The surface covered by this 65-residue minibinder ran along a helical stretch of its target, an ABM domain-containing protein, with a proline-bearing loop on one side and some strand residues on the other.

Target sequence: MLQVIAQDFIKPESIEIVMPLYRELVEKTRQEPLCISYALFINQKDPGHFTFIETWPDRAALDIHCQTEHFQRLVPMINSYQRAECTFLLMDQFE

Starting binder: RKEPKSREEAKENFKELYKRLASGEGLDEEDREWMIRYHELLGSEEAEEVAEEFAEENGYEKRFR

Predicted starting complex, target first:
């Protein structure tokens, strides 16, 4: 199993704009057959700091996710409002 | 509802369902179950081959974010 932590840093003035884009992204990603779990969190101390916590069976499933219509459409739109580059951790379960 | 007769057929069926996800066409419950089953039959390496082949055919130059 592959665990992913992805962090987006959105301009404060754009938070309202990206919220519906994030909602659609989460909803459609959860409908992917190979998605085990996909959840989005907001840092209580920095509301433009969004964190995804995701579980995929393997790297292939994650790569497929990145090529879905919803990813290819929504992620670039969201990224156009970033205040800093997104970060990613791709992790194996150790214990 | 097509039980694949070979790994190559499973790969082609998996690729077809992948094309539907990439185009925005939804998968009904049966197709969702078949995609999971094809992924299990193929394993991670062959499933990754499908993802890479699809990206090349559709001109996606970025694999990672």
């Amino acid at each position: 199993m592959l665990q992913v932590i992805a962090q987006d840093f959105i301009k404060p003035e754009s938070i309202e704009i990206v919220m519906p884009l994030y909602r659609e992204l989460v909803e459609k990603t959860r409908q992917e057959p190979l998605c085990i779990s996909y959840a989005l969190f907001i840092n209580q101390k920095d509301p433009g700091h969004f964190t995804f916590i995701e579980t995929w069976p393997d790297r292939a499933a994650l790569d497929i996710h990145c090529q879905t219509e919803h990813f290819q459409r929504l992620v670039p739109m969201i990224n156009s409002y970033q205040r800093a580059e997104c970060t990613f951790l791709l992790m194996d379960q150790f214990e | 509802r097509k039980e694949p007769k070979s790994r190559e057929e499973a790969k082609e069926n998996f690729k077809e369902l992948y094309k539907r996800l990439a185009s925005g066409e939804g998968l009904d419950e049966e197709d969702r179950e078949w995609m999971i089953r094809y992924h299990e039959l193929l394993g991670s390496e062959e499933a990754e081959e499908v993802a890479e082949e699809f990206a090349e055919e559709n001109g996606y130059e970025k694999r990672f974010r």

All structures and outcomes here came from computation, and none was measured at the bench. At the start, binder helices 1 and 2 lay against target P33, L34 and I64, helix 3 met target D58 and A60, and the C-terminal tail reached target F88. Each variant was made from the baseline, meaning the best design so far, and compared with it. Residues belong to the binder unless marked as the target's.

The first variant was Y18F/R32L/R65E. Y18 in helix 1 had rested on target I64 and Q67, R32 in helix 2 had covered target P33 and hydrogen bonded to the backbone of target Q31, and R65 in the tail had touched target F88. It underperformed the baseline by a wide margin in silico. No reliable pose emerged, so the lost polar groups and the charge reversal could not be weighed separately.

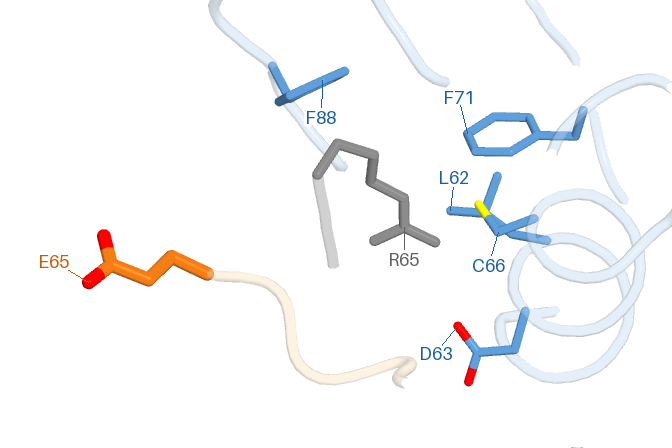
R65E laid onto the earlier pose, with the old side chain gray, the new one orange, and target L62, D63, C66, F71 and F88 blue. These views use one predicted model apiece and draw its polar contacts as dashes; some don't hold up in repeat predictions, and the text doesn't count them.

A22L/L27K/Y60F changed a helix 1 alanine whose backbone bonded to that of target E69, a loop leucine on target P33, and a tail tyrosine on target Q67 and Q72. In silico it underperformed badly, and its placement on the target was uncertain. Putting a charge against the nonpolar proline ring was one possible cost.

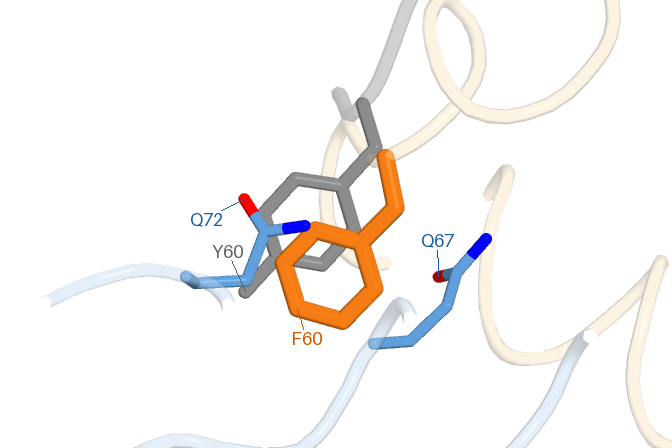
Y60F laid onto the earlier pose, beside target Q67 and Q72.

In R32K/F64Y, the arginine on target Q31 and P33 was shortened, and the tail phenylalanine on target R59 received a hydroxyl. The result was a tie with the baseline. K32 still bonded to target Q31 and covered P33, while Y64 hydrogen bonded to target R59 and settled against target L62, C66, F88 and L90. Those extra contacts brought no clear gain in predicted binding.

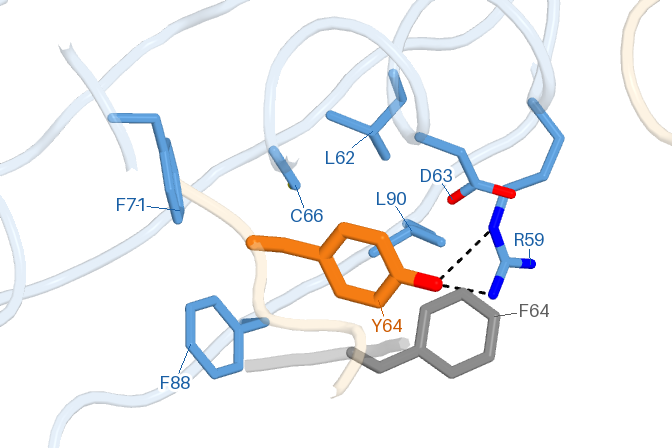
F64Y among target R59, L62, C66, F88 and L90, with the old binder laid onto the new pose.

R32K/I36T/R65Q combined the same lysine with mutations of I36, which sat in helix 2 against target P33, and R65, on target F88. It performed about as well as the baseline. T36 only grazed target P33 and L34, and Q65 only grazed target R59. Y60 left target Q72, but R63 moved onto target F71 and F88, suggesting that the tail could rearrange to compensate.

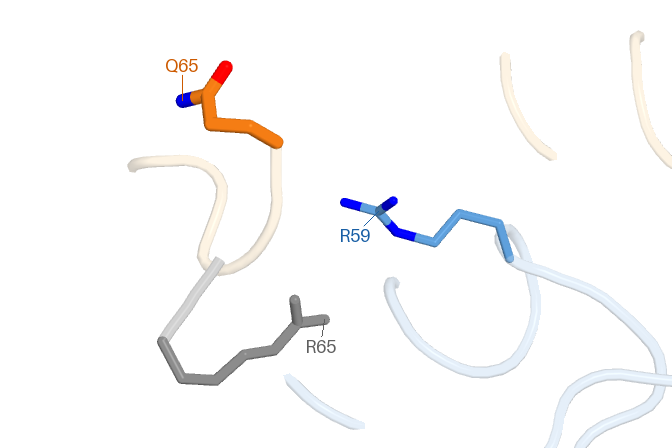
R65Q near target R59, with the old binder laid onto the new pose.

Two helix 3 alanines, in faint contact with target A60 and Q67 respectively, were replaced in A47G/A55S. This variant heavily underperformed in silico. S55 gained a hydrogen bond to target Q67 and A22 lost its backbone bond to target E69, changes that hardly explained so large a drop. Glycine and serine both favor helices less than alanine does, so helix 3 may have become less stable.

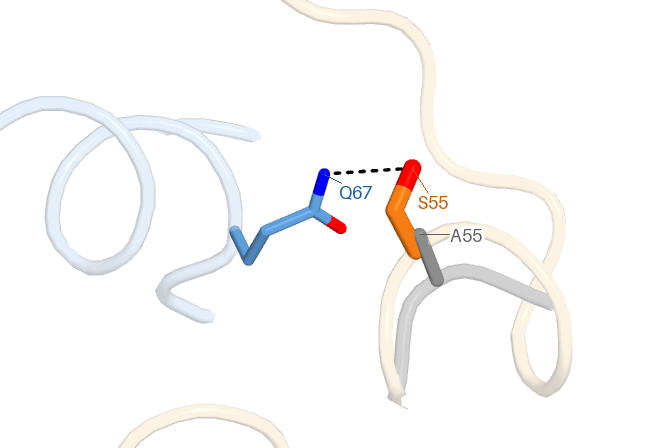
A55S beside target Q67.

M35A/S44Q altered a helix 2 methionine lying on target P33 and a helix 3 serine hydrogen bonded to target D58. It underperformed severely in silico and gave no dependable pose. Trimming the methionine plausibly removed nonpolar cover from the proline, although the glutamine could also have contributed.

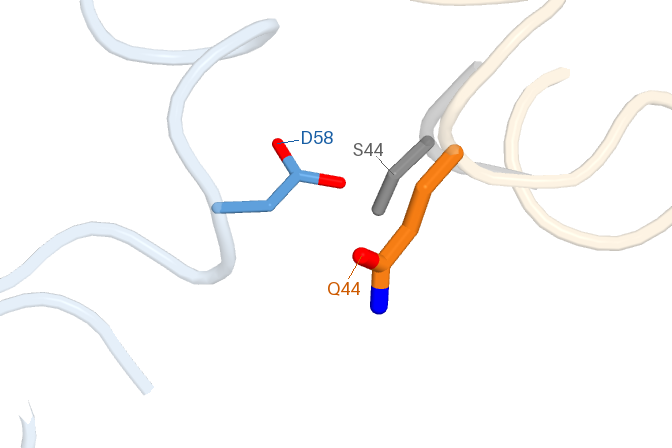
S44Q laid onto the earlier pose, next to target D58.

L27F/M35W/F64D enlarged two residues that leaned on target P33 and put an acid in place of the ring on target R59. The computed outcome was far below the baseline, with no trustworthy placement. Crowding around the proline and a carboxylate near the target's nonpolar strand residues were both reasonable suspects.

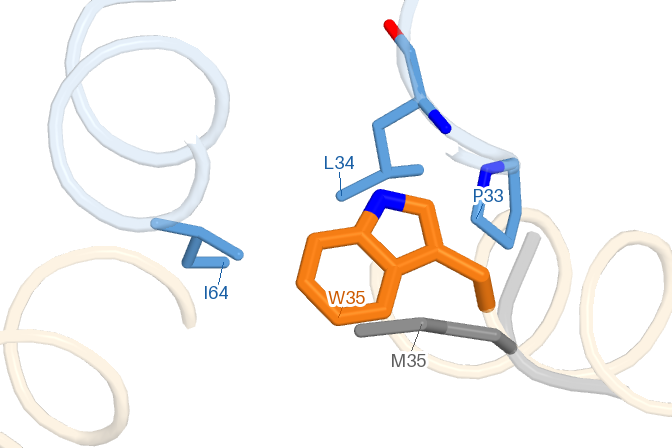
M35W laid onto the earlier pose, with target P33, L34 and I64.

Y18I/R32K/F64Y replaced the tyrosine on target I64 and Q67, the arginine on target Q31 and P33, and the phenylalanine on target R59. It outperformed the baseline in silico, and all three mutations were carried forward. I18 kept only target I64, K32 kept target P33, and Y64 again bonded to target R59 and lay on the nonpolar patch around target F88. A51 in helix 3 gained contact with target I64 and a backbone hydrogen bond to target Q67, while A22 lost its bond to target E69. Since R32K/F64Y alone had tied, Y18I made the difference in this background. The smaller side chain may have let helix 3 sit closer to the target.

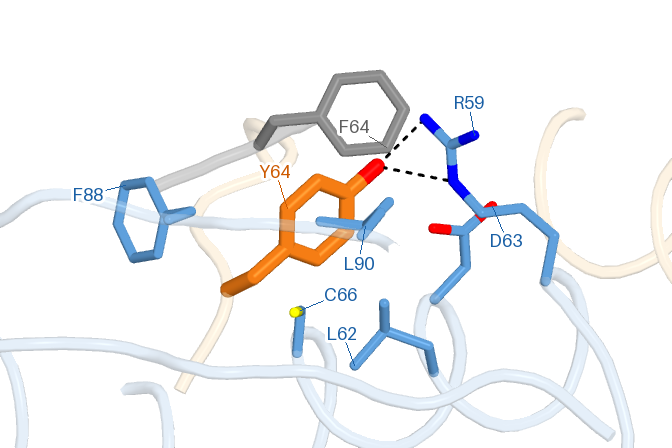
F64Y with target R59, L62, C66, F88 and L90, the old binder laid onto the new pose.

S44H/Y64H put histidines in place of the serine on target D58 and the newly installed tyrosine on target R59 and the F88 patch. Predicted binding was essentially unchanged. H44 preserved the hydrogen bond to target D58, so that position apparently had room for a larger polar group. H64 held only target F88 and L90, and R65 lost its contacts with target Y38 and C86.

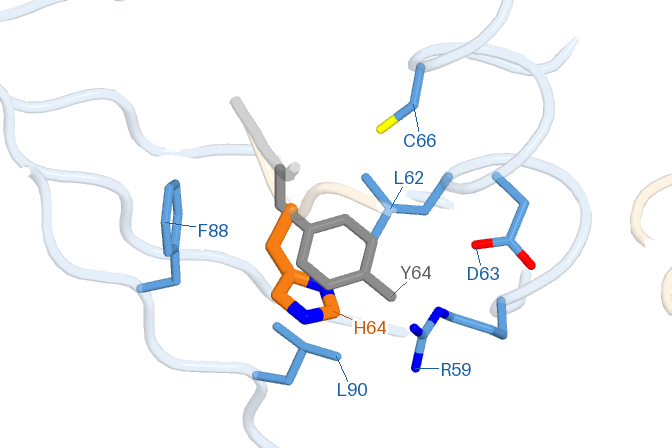
Y64H near target R59, L62, C66, F88 and L90.

G24K/L27F/R65Y involved a loop glycine that skimmed target E69, the leucine on target P33, and the terminal arginine. In this baseline, R65 formed a salt bridge with target D8, lay against target F52, F71, V75 and C86, and hydrogen bonded to target Y38, H65 and N79. The variant underperformed in silico. K24 reached target E69 and F27 stayed on target P33, but Y65 traded the arginine's whole network for target F88. That trade seemed the likeliest cause, though it was not tested alone.

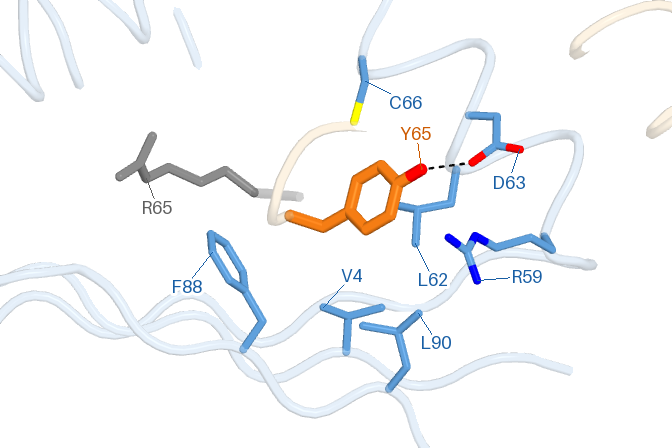
R65Y with target V4, L62, C66, F88 and L90.

Next came L21R/E48D/Y64F. L21 in helix 1 had shared a backbone hydrogen bond with target E69, E48 in helix 3 had lain on target R59 and A60, and Y64 had bonded to target R59. The variant underperformed sharply in silico. With no convincing pose to inspect, the blame could not be divided among the new charge, the shorter acid and the missing hydroxyl.

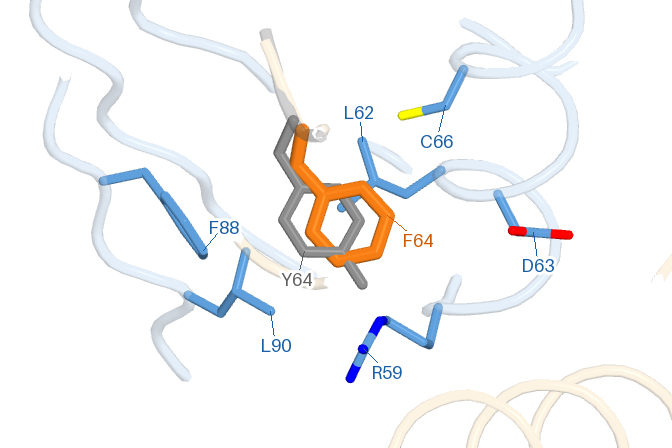
Y64F among target R59, L62, D63, C66, F88 and L90.

E12A/F14M/E46V changed two glutamates with no lasting target contact, along with the helix 1 phenylalanine spanning target L34 and I64. It came out level with the baseline. A12 and V46 stayed off the interface, M14 merely brushed target I64, and both M35 and A51 lost that residue. The contacts did not explain why this thinner packing was tolerated.

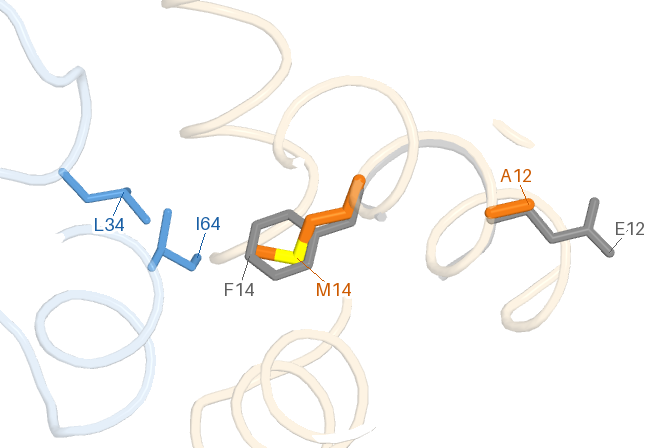
F14M and E12A, shown with target L34 and I64.

A55Q/Y64N replaced the alanine against target Q67 and the tyrosine on target R59 and the F88 patch. Neither a clear gain nor a loss followed in silico. Q55 kept the backbone bond to target Q67 and added target D63, while N64 made no stable contact. Either the ring at position 64 mattered less than its contacts implied, or the glutamine made up for it.

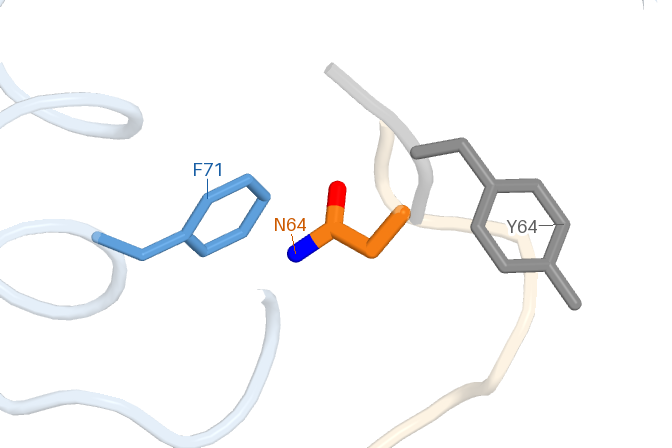
Y64N and target F71, with the old binder laid onto the new pose.

In F54H/K62L, the helix 3 phenylalanine had scarcely reached target Q67, and the tail lysine had formed a salt bridge with target D63 while sitting near the like charge of target R59. This pair outperformed the baseline in silico and was carried forward. H54 hydrogen bonded to target Q67, the binder's new L62 rested on target D63, and Y64 gained a hydrogen bond to that same aspartate. A polar partner for the glutamine and relief from repulsion by the arginine could each have helped, but the two mutations were never separated.

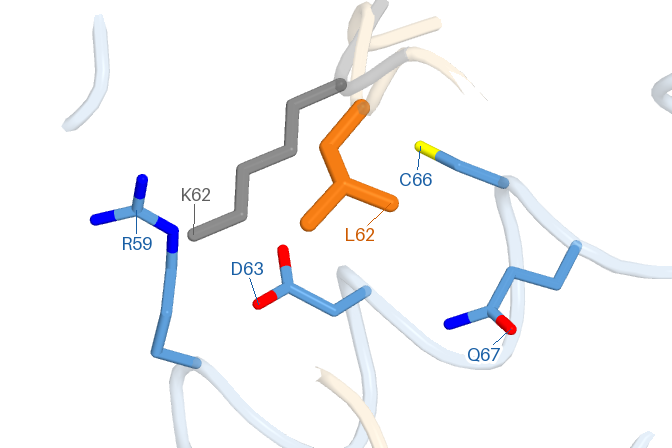
K62L beside target R59, D63, C66 and Q67.

F14V/I36F shrank the residue on target L34 and I64 and enlarged one on target P33. It underperformed the new baseline greatly in silico. V14 lost steady contact with the target, F36 shifted to target L34, H39 left target P57, and A51 left target I64. Given that methionine had been tolerated at position 14, the short, branched valine may have supported the helical bundle poorly, or the new ring may have displaced helix 2.

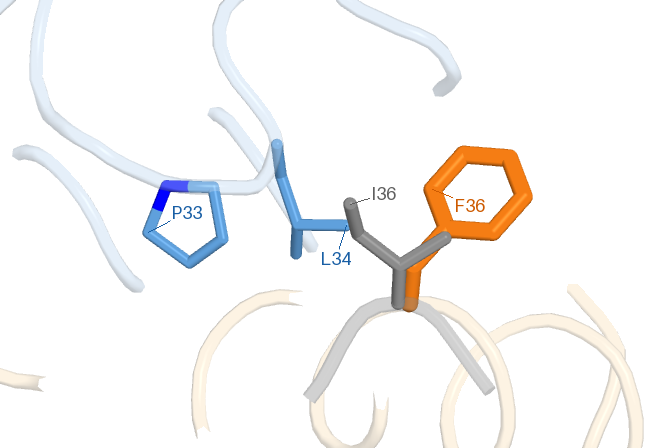
I36F next to target P33 and L34.

I36R/Y60H changed the same isoleucine on target P33 and the tyrosine on target Q67 and Q72. The variant roughly matched the baseline. R36 lay along target P33 and bonded to its backbone, and H60 kept both of the tyrosine's partners. Arginine's aliphatic stem probably stood in for isoleucine, as one flat ring did for the other.

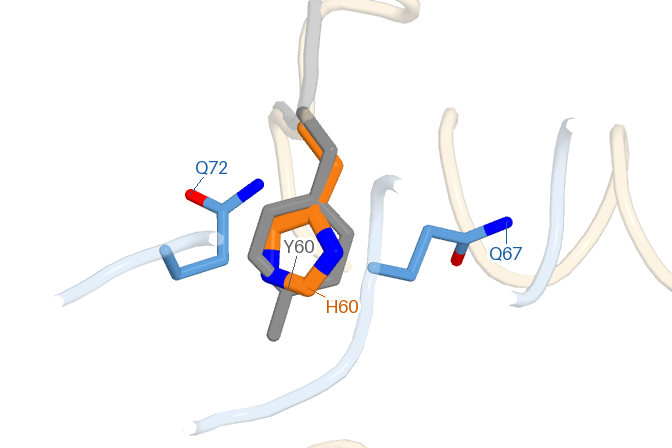
Y60H with target Q67 and Q72.

A22I/A51V/Y64E replaced an alanine lightly touching target Q67, T68, E69 and Q72, another on target I64 and Q67, and the tyrosine bonded to target R59 and D63. In silico, it underperformed. I22 gained packing on target Q67 and a backbone bond to target E69, while L21 lost its own. V51 touched target A60 and I64 without the bond to Q67, and E64 found no steady partner. The acid may have been repelled by target D63, or the bulkier helix residues may have disturbed a close fit.

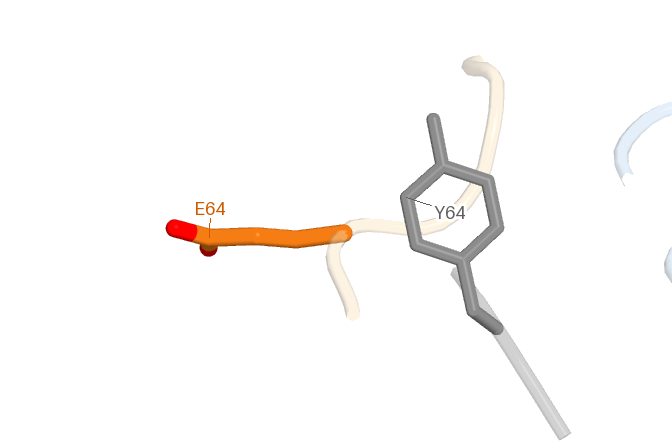
Y64E with the old binder laid onto the new pose and no target residue near enough to draw.

The best design overall was the starting binder plus Y18I/R32K/F54H/K62L/F64Y. It far outperformed the start in silico, and its interface was predicted with confidence.

Final binder: RKEPKSREEAKENFKELIKRLASGEGLDEEDKEWMIRYHELLGSEEAEEVAEEHAEENGYELRYR

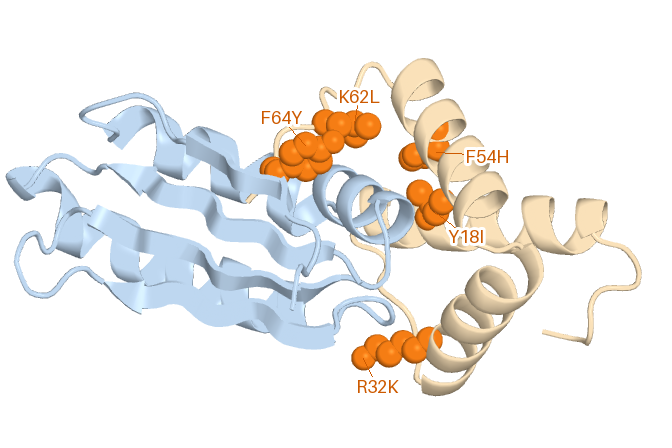
The final complex, with the target pale blue, the binder pale orange and side chains that differ from the start as orange spheres.

Taken together, the predictions favored nonpolar cover over target P33, L34 and I64, supplied by binder F14, I18, L27, M35 and I36. The best-isolated preference was isoleucine over tyrosine at position 18. Position 32 accepted lysine or arginine, and position 36 also tolerated threonine or arginine. Around that center, the favored design offered hydrogen bonds, from H39 and S44 to target D58, from H54 and the backbone at A51 and A55 to target Q67, and from the L21 backbone to target E69.

In the tail, the predictions favored a ring at position 60, leucine at 62 together with H54, and an arginine at 65 able to reach target D8. Tyrosine at 64 fitted the patch around target F88, although variants with histidine or asparagine did about as well. The things to avoid were all inferred from combined mutations: acids at 64 or 65, an aromatic at 65, positive charges at 21 or 27, a very small or very large residue at 35, valine at 14, phenylalanine at 27 or 36, and helix-weakening replacements for the alanines of helix 3.